The target was a pentatricopeptide repeat-containing protein from Mesangiospermae.

Target sequence: MELQGFKPDRVAFIAVLTACRHGGLVREGMELFGQMKKSYGVDPEIDHYHCMVDLLARCGHHKEAEKMIAIMPFPPNALIWRSFLEGCRRHKTTEYQALGLTQLTNN

Starting antibody Fv, numbered sequentially along each chain: VH: QVQLVQSGGGVVQPGRSLKLSCLASGYTVEIYYMNWVKQRPGRGLEWIGRIDMDDGDTHYNQDFKDRFTISRDKSKNTLYLQMNSLRPEDTAVYYCARMLNAALIDWGQGTLVTVSS VL: DIQMTQSPSTLSASVGDRVTITCKASENINYRLSWYQQKPGKAPKLLIYGISTLQTGVPSRFSGSGSGTDFTLTISSLQPDDFATYYCGQMSSSSGTFGQGTKVEVK

Predicted complex (target, then binder):
Amino acid sequence: MELQGFKPDRVAFIAVLTACRHGGLVREGMELFGQMKKSYGVDPEIDHYHCMVDLLARCGHHKEAEKMIAIMPFPPNALIWRSFLEGCRRHKTTEYQALGLTQLTNN
Amino acid sequence: QVQLVQSGGGVVQPGRSLKLSCLASGYTVEIYYMNWVKQRPGRGLEWIGRIDMDDGDTHYNQDFKDRFTISRDKSKNTLYLQMNSLRPEDTAVYYCARMLNAALIDWGQGTLVTVSS
Amino acid sequence: DIQMTQSPSTLSASVGDRVTITCKASENINYRLSWYQQKPGKAPKLLIYGISTLQTGVPSRFSGSGSGTDFTLTISSLQPDDFATYYCGQMSSSSGTFGQGTKVEVK
Repeated sequence: MELQGFKPDRVAFIAVLTACRHGGLVREGMELFGQMKKSYGVDPEIDHYHCMVDLLARCGHHKEAEKMIAIMPFPPNALIWRSFLEGCRRHKTTEYQALGLTQLTNN
Repeated sequence: QVQLVQSGGGVVQPGRSLKLSCLASGYTVEIYYMNWVKQRPGRGLEWIGRIDMDDGDTHYNQDFKDRFTISRDKSKNTLYLQMNSLRPEDTAVYYCARMLNAALIDWGQGTLVTVSS
Repeated sequence: DIQMTQSPSTLSASVGDRVTITCKASENINYRLSWYQQKPGKAPKLLIYGISTLQTGVPSRFSGSGSGTDFTLTISSLQPDDFATYYCGQMSSSSGTFGQGTKVEVK
């Protein structure tokens, strides 16, 4: 979606990323997230990161979800780790399940 | 077990170049930013820059951007610091470090670089 | 260009003392504040990230507090192992700055 003549804010991005999450639109979500700072000057916040982690984990992109958790500039909260773990359980990705459980039990 | 093993230091003359290495193991290297940090003898810590080990994207402290280049070899899980036109004030211990959640969670052992005639 | 101003530069203390070190950022750094410990001849070690979250294995006598631009590291009861130099730092994907350091010495 091109936002010509329009400067999206934090709320607009959460709405678009939420739509990507509901639609399983991994490529589109990753592209939009990457453009937030570079193209629109909007710093991603914890809710934007959570949407991306949930999208990636639900769609089986566990390495990308783990990277999203690692690069966020703040401590991940329990909701983020639970979304990651639920995605791992759904896809039976044992190595990432252990990571998620360790992080939840340490917090 | 996370390990960051550094190499490539030594004594060099002013105006010369040196390339430092940092070999990473014990984690999925490609998902983390890796960093270089300088510490002059008896002085504090100074961030040089970081690299995304996945795509090679870099950002630098402005003070180092002209003479220092950070690179990586993804297949070897190795981070590099290319230092050019070395000066006596570049004499320092250089650390590589892994970034997690805006913090440097793991550090290499440090590599001493001495620039003297 | 974010400056981190740390005080005091040197602090003399005895075992059992409560030690407080302060760090001031030149602008709001949100949660991007971390504390490091360094002993002579060794690499720095992460103590605290996200202002107040203790890294795994760090003793509970260490605590972090603050918000926005003003931050504090506290050691509630100094132990012999705690004589070291301490650094605050702010880190992101596009910047990084450390305070000048605080050397905690035997009184």

All structures and binding outcomes below were computational predictions, and none was measured.

The first variant combined heavy-chain I31V with light-chain N30G. Ile31 had rested against target Lys63, Glu66 and Lys67, while Asn30 had no stable partner. Predicted binding improved, and this variant became the incumbent. The smaller valine kept the same neighbours, Gly30 made no lasting contact, and heavy-chain Tyr33 left target Ile71. These contacts did not explain the gain.

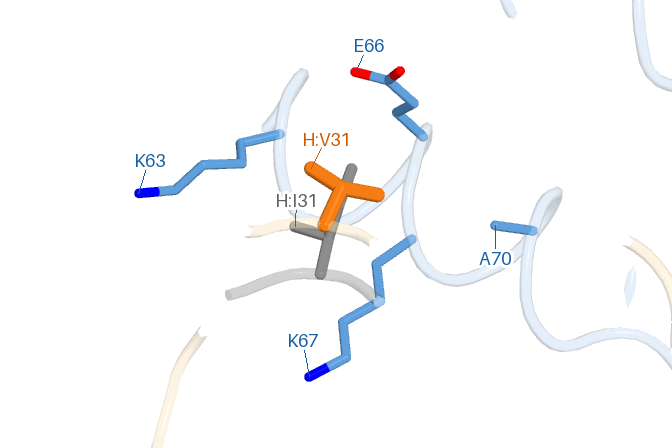
Heavy-chain I31V beside target Lys63, Glu66, Lys67 and Ala70, with the old side chain gray, the new one orange and target residues blue. Each close-up shows one of several predicted models, with close polar atoms joined by dashes; the text counts only contacts that most of the models share.

Heavy-chain Y32R and D54R came next. In the incumbent, Tyr32 hydrogen-bonded to target Glu66 and lay against Ala70, and Asp54 formed a salt bridge with target Lys67. The substitutions severely compromised predicted affinity, and no reliable binding arrangement emerged. Placing a positive charge beside Lys67 and removing the tyrosine ring were both plausible causes.

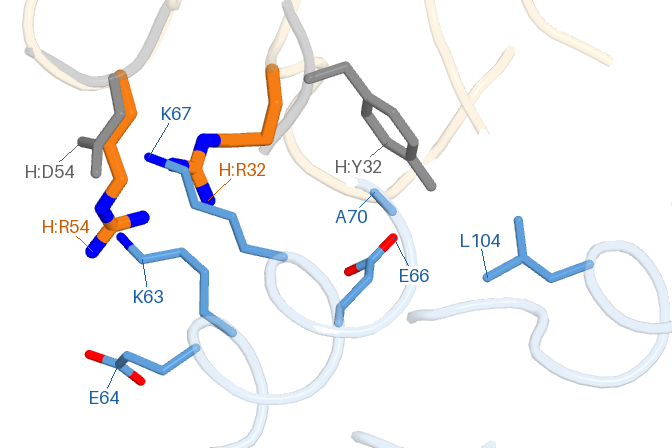
Heavy-chain Y32R and D54R laid onto the incumbent's pose, near target Glu66, Lys67 and Ala70.

Heavy-chain A102N and I105T replaced an alanine that touched target Pro73 and an isoleucine with no persistent target contact. This form was predicted to grip the target less tightly. Asn102 still met Pro73, but light-chain Arg32 no longer did, suggesting that the larger, polar side chain disturbed the fit around the proline. An effect of I105T could not be excluded.

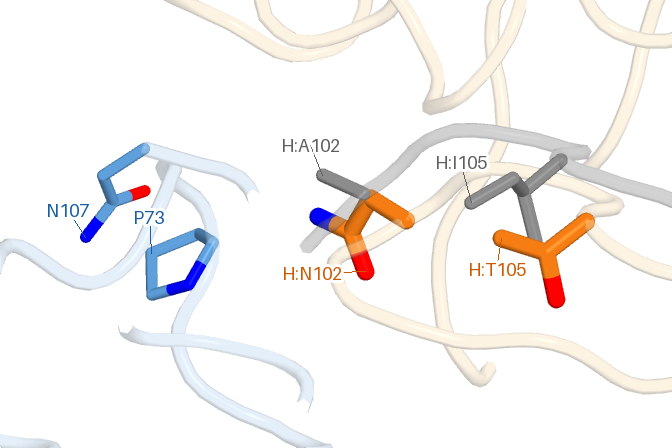
Heavy-chain A102N and I105T, with target Pro73 and Asn107.

Heavy-chain E30S was paired with the heavy-chain reversion V31I. Glu30 had leaned on target Lys63 in a salt bridge, and Val31 had contacted target Lys63, Glu66 and Lys67. Introducing the pair gave a steep decline in predicted binding, and the antibody could not be placed with confidence. Because the starting design had accommodated Ile31, loss of the acidic side chain seemed the likelier cause.

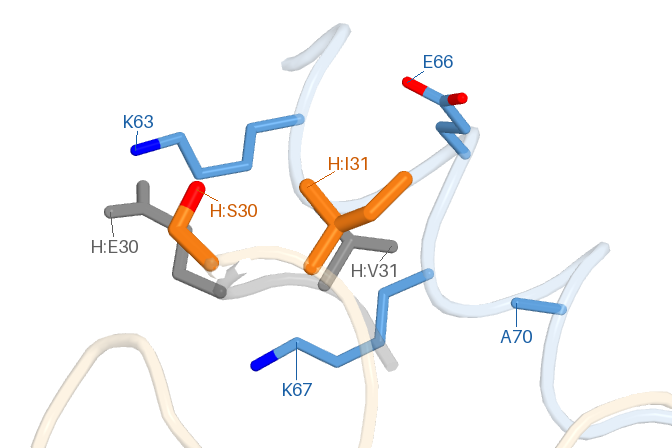
Heavy-chain E30S and V31I, with target Lys63, Glu66 and Lys67.

Heavy-chain N101D was tried with light-chain G50N. Asn101 had hydrogen-bonded to the backbone of target Ile69 and Met72, bonded backbone to backbone with Ala70, and touched Pro76; Gly50 had only grazed target Pro75. Applied to the incumbent, the pair strongly disfavored modelled binding and left no dependable pose. An asparagine amide can donate hydrogen bonds to backbone carbonyls and a charged aspartate cannot, which offered a reason, although G50N could also have contributed.

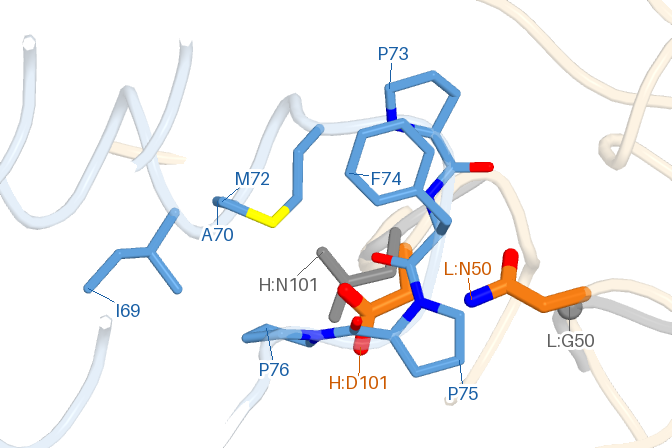
Heavy-chain N101D and light-chain G50N laid onto the incumbent's pose, near target Ile69, Ala70, Met72, Pro75 and Pro76.

Another variant joined heavy-chain T28V to heavy-chain N101D. Thr28 had brushed target Glu66, while Asn101 had held the target backbone where a helix gave way to a loop. Per the model, the pair probably impaired recognition severely. Again no convincing complex formed. The shared N101D pointed to a need for the amide, though it was never tested alone.

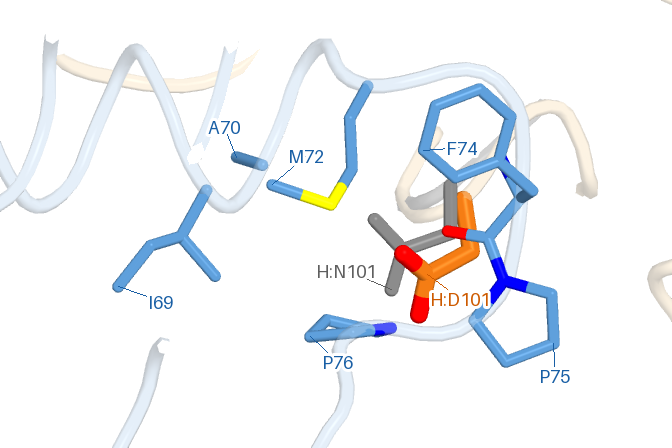
Heavy-chain N101D overlaid on the incumbent's pose, with target Ile69, Ala70, Met72 and Pro76.

Heavy-chain D52Q and light-chain Y49D changed an aspartate salt-bridged to target Lys67 and a framework tyrosine lying against target Pro75. For this pair, predicted binding worsened. Both new residues only skimmed those partners. Heavy-chain Asn101 gained contact with Pro75 and light-chain Thr56 hydrogen-bonded to target Asn106, but apparently these did not make up for the lost charge pairing and ring packing.

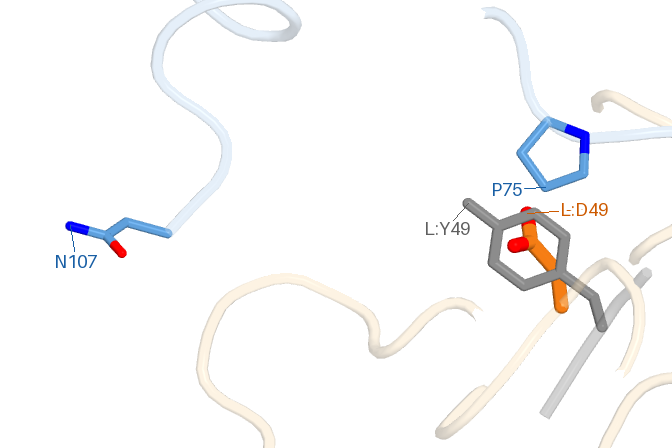
Light-chain Y49D, with target Pro75 and Asn107.

Heavy-chain A102L and light-chain G50N enlarged the alanine against target Pro73 and the glycine at the edge of target Pro75. The substitutions sharply compromised computed affinity. Each new side chain packed against its proline, but light-chain Tyr31 and Arg32 lost target Phe74 and Pro73, respectively. The added bulk may have held the target loop away from the light chain.

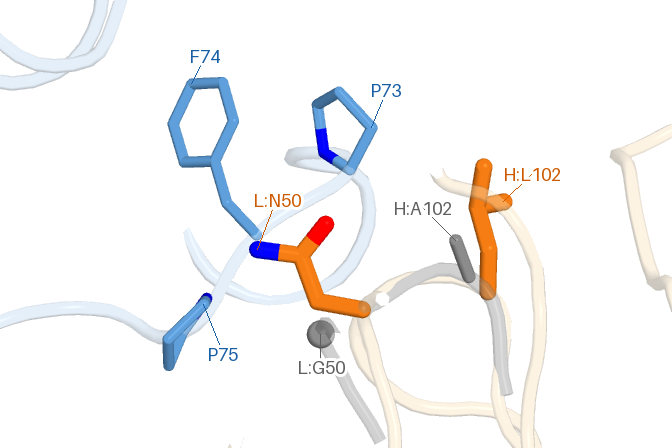
Heavy-chain A102L and light-chain G50N, with target Pro73, Phe74 and Pro75.

Heavy-chain T28R and L100R replaced the threonine just reaching target Glu66 and a leucine seated on target Ala70. This form was predicted to grip about as tightly, and the incumbent stayed. In a shifted pose, Arg28 formed salt bridges with target Glu66 and Glu95 and a hydrogen bond with Tyr96, while Arg100 scarcely reached Ala70. Target Lys63 passed from heavy-chain Glu30 to Asp54, and heavy-chain Tyr32 lost its bond to Glu66. Gains and losses appeared to cancel.

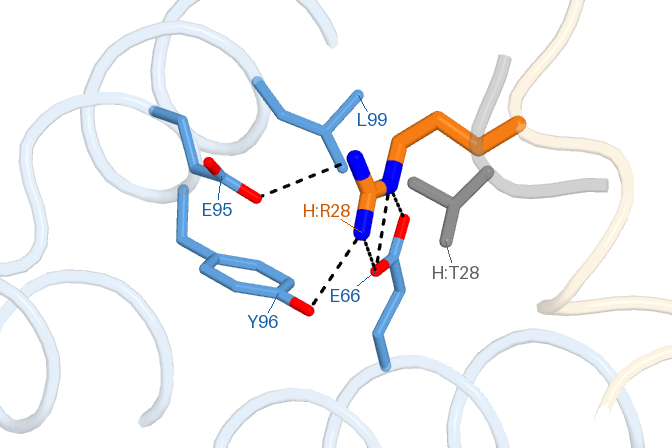
Heavy-chain T28R, with target Glu66, Glu95 and Tyr96.

Heavy-chain Y32G was combined with light-chain Y31E. The former tyrosine had engaged target Glu66 and Ala70, and the latter target Phe74. Introducing both brought a decline in predicted binding. The pose moved, leaving Gly32 without a partner and Glu31 against target Pro73. Heavy-chain Glu30 and Leu100 lost their contacts, although heavy-chain Tyr33 and Asp54 picked up target Ile71 and Lys63. Removing the heavy-chain ring plausibly unseated the antibody from the helix.

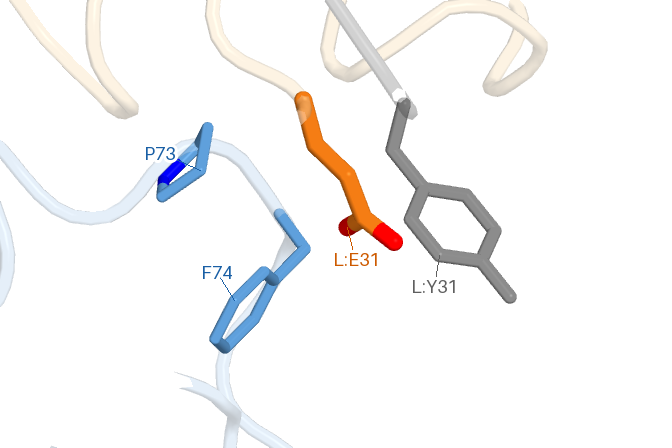
Light-chain Y31E, with target Pro73 and Phe74.

Light-chain Y31F and T53D altered the tyrosine on target Phe74 and a threonine in marginal contact with target Pro75. Applied to the incumbent, they strongly disfavored predicted binding, and no trustworthy pose was found. Either the missing hydroxyl or a new charge near the nonpolar proline could have been responsible.

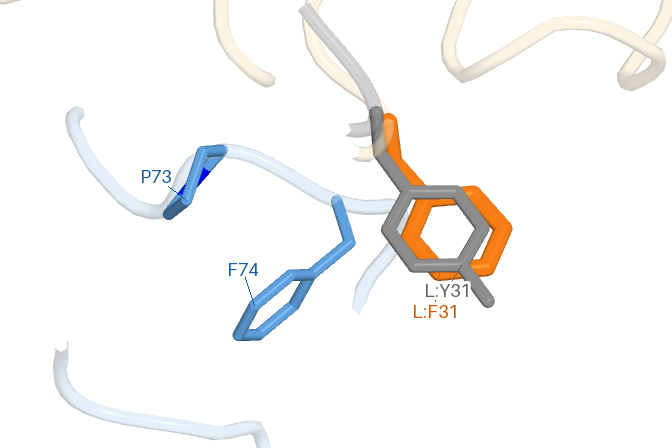
Light-chain Y31F, with target Pro73 and Phe74.

Light-chain Y31R and R32W changed neighbours that had rested on target Phe74 and Pro73, respectively. According to the model, recognition was probably much impaired. The complex was too uncertain to assign contacts. A bulky tryptophan might have crowded Pro73, or arginine might have suited the Phe74 site poorly.

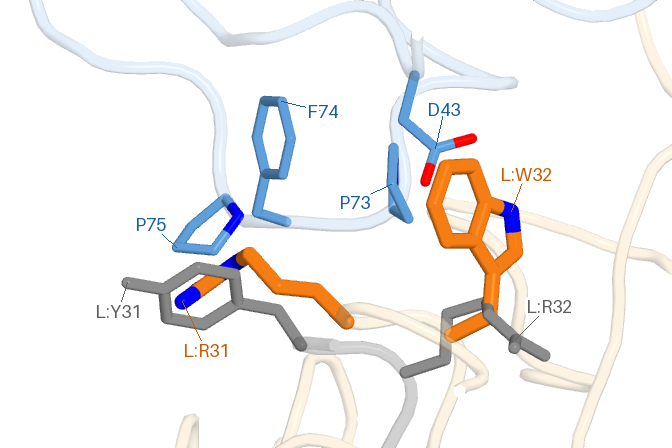
Light-chain Y31R and R32W, with target Asp43, Pro73, Phe74 and Pro75.

Light-chain R32G and I51A trimmed the arginine against target Pro73 and an isoleucine with no regular target contact. The predicted consequence was weaker binding. Gly32 hardly reached Pro73, and light-chain Tyr31 lost target Phe74, though heavy-chain Tyr33 regained target Ile71. The long arginine side chain may have both covered the proline and supported its neighbour, but I51A could have acted indirectly.

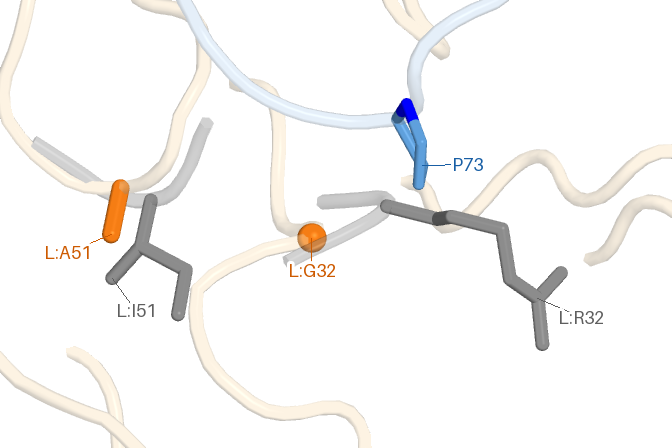
Light-chain R32G and I51A, with target Pro73.

Heavy-chain V31Y accompanied light-chain Y31F. The valine had nestled among target Lys63, Glu66 and Lys67, and the tyrosine had met target Phe74. The substitutions greatly compromised expected affinity, with no credible placement of the antibody. An aromatic ring may have been too large for the valine's site. However, both variants containing Y31F had fared badly, so the cause remained ambiguous.

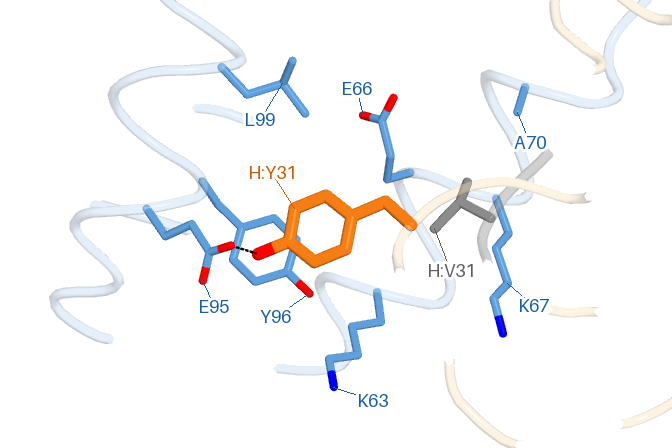
Heavy-chain V31Y, with target Lys63, Glu66, Lys67 and Ala70.

Heavy-chain M99E was tried with light-chain Y31E. Met99 had made no sustained target contact, while Tyr31 had lain against target Phe74. This form was predicted to grip more tightly and became the incumbent. Glu31 kept the Phe74 contact, Glu99 had no steady partner, and heavy-chain Tyr33 returned to target Ile71. Added negative charge may have suited this lysine-bearing surface, though neither glutamate formed a salt bridge to it and neither could be credited alone. The result suggested that Y32G had driven the earlier decline involving Y31E.

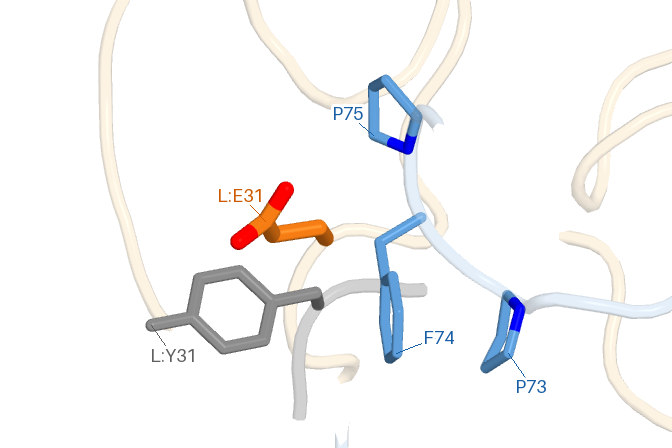
Light-chain Y31E, with target Pro73, Phe74 and Pro75.

Heavy-chain L100I and I105K were made on that background, where Leu100 touched target Ala70 and Ile105 lacked a stable target contact. Introducing them improved predicted binding, and both were kept. Ile100 still met Ala70, and Lys105 found no lasting partner. A subtler fit or an altered loop shape was possible, but the contacts showed no clear cause.

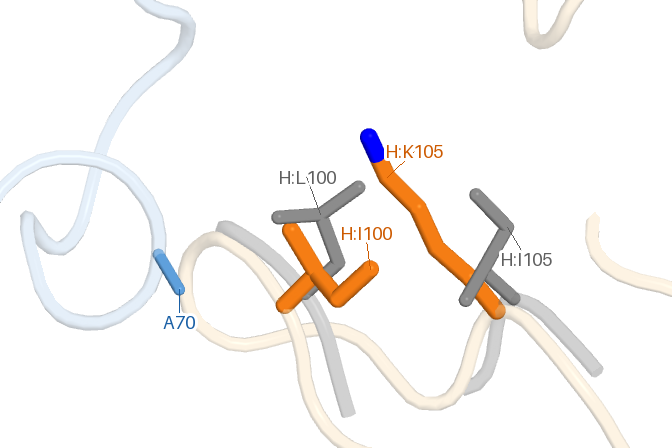
Heavy-chain L100I and I105K, with target Ala70.

That variant was the best overall, carrying heavy-chain I31V, M99E, L100I and I105K with light-chain N30G and Y31E. It was predicted to bind far better than the starting design, through a confidently modelled interface.

Final sequence: VH: QVQLVQSGGGVVQPGRSLKLSCLASGYTVEVYYMNWVKQRPGRGLEWIGRIDMDDGDTHYNQDFKDRFTISRDKSKNTLYLQMNSLRPEDTAVYYCAREINAALKDWGQGTLVTVSS VL: DIQMTQSPSTLSASVGDRVTITCKASENIGERLSWYQQKPGKAPKLLIYGISTLQTGVPSRFSGSGSGTDFTLTISSLQPDDFATYYCGQMSSSSGTFGQGTKVEVK

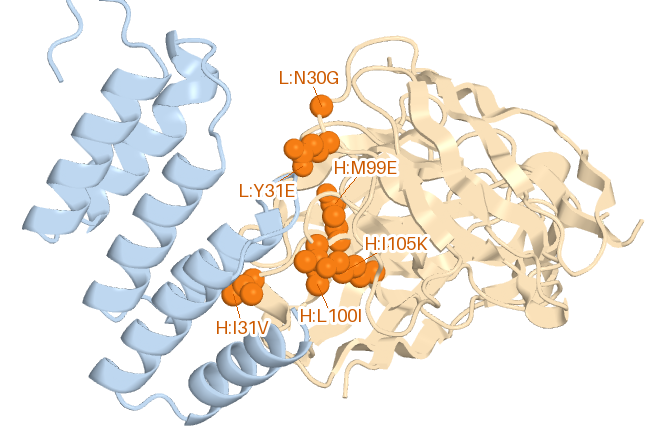
The final complex, with the target pale blue, the binder pale orange and side chains that differ from the start as orange spheres.

Along the target helix, the predictions favored acidic heavy-chain residues: Glu30 facing target Lys63, and Asp52 and Asp54 facing target Lys67. They also favored a compact aliphatic residue at heavy-chain position 31, heavy-chain Tyr32 on target Glu66 and Ala70, and a branched hydrophobic residue at heavy-chain position 100. Heavy-chain Tyr33 covered target Ile71, but that contact appeared in better and worse variants alike.

Where the helix ran into the loop, the preferred designs used heavy-chain Asn101 to bond to the target backbone. Small heavy-chain Ala102 and long light-chain Arg32 shared target Pro73, while aromatic light-chain Tyr49 covered target Pro75. Either tyrosine or glutamate at light-chain position 31 could meet target Phe74.

Since substitutions came in pairs, the cautions remained inferences. The predictions argued against removing the lysine-facing acids, replacing heavy-chain Tyr32 or Asn101, adding bulk at heavy-chain position 102 or light-chain position 50, putting phenylalanine at light-chain position 31, and placing aspartate beside target Pro75.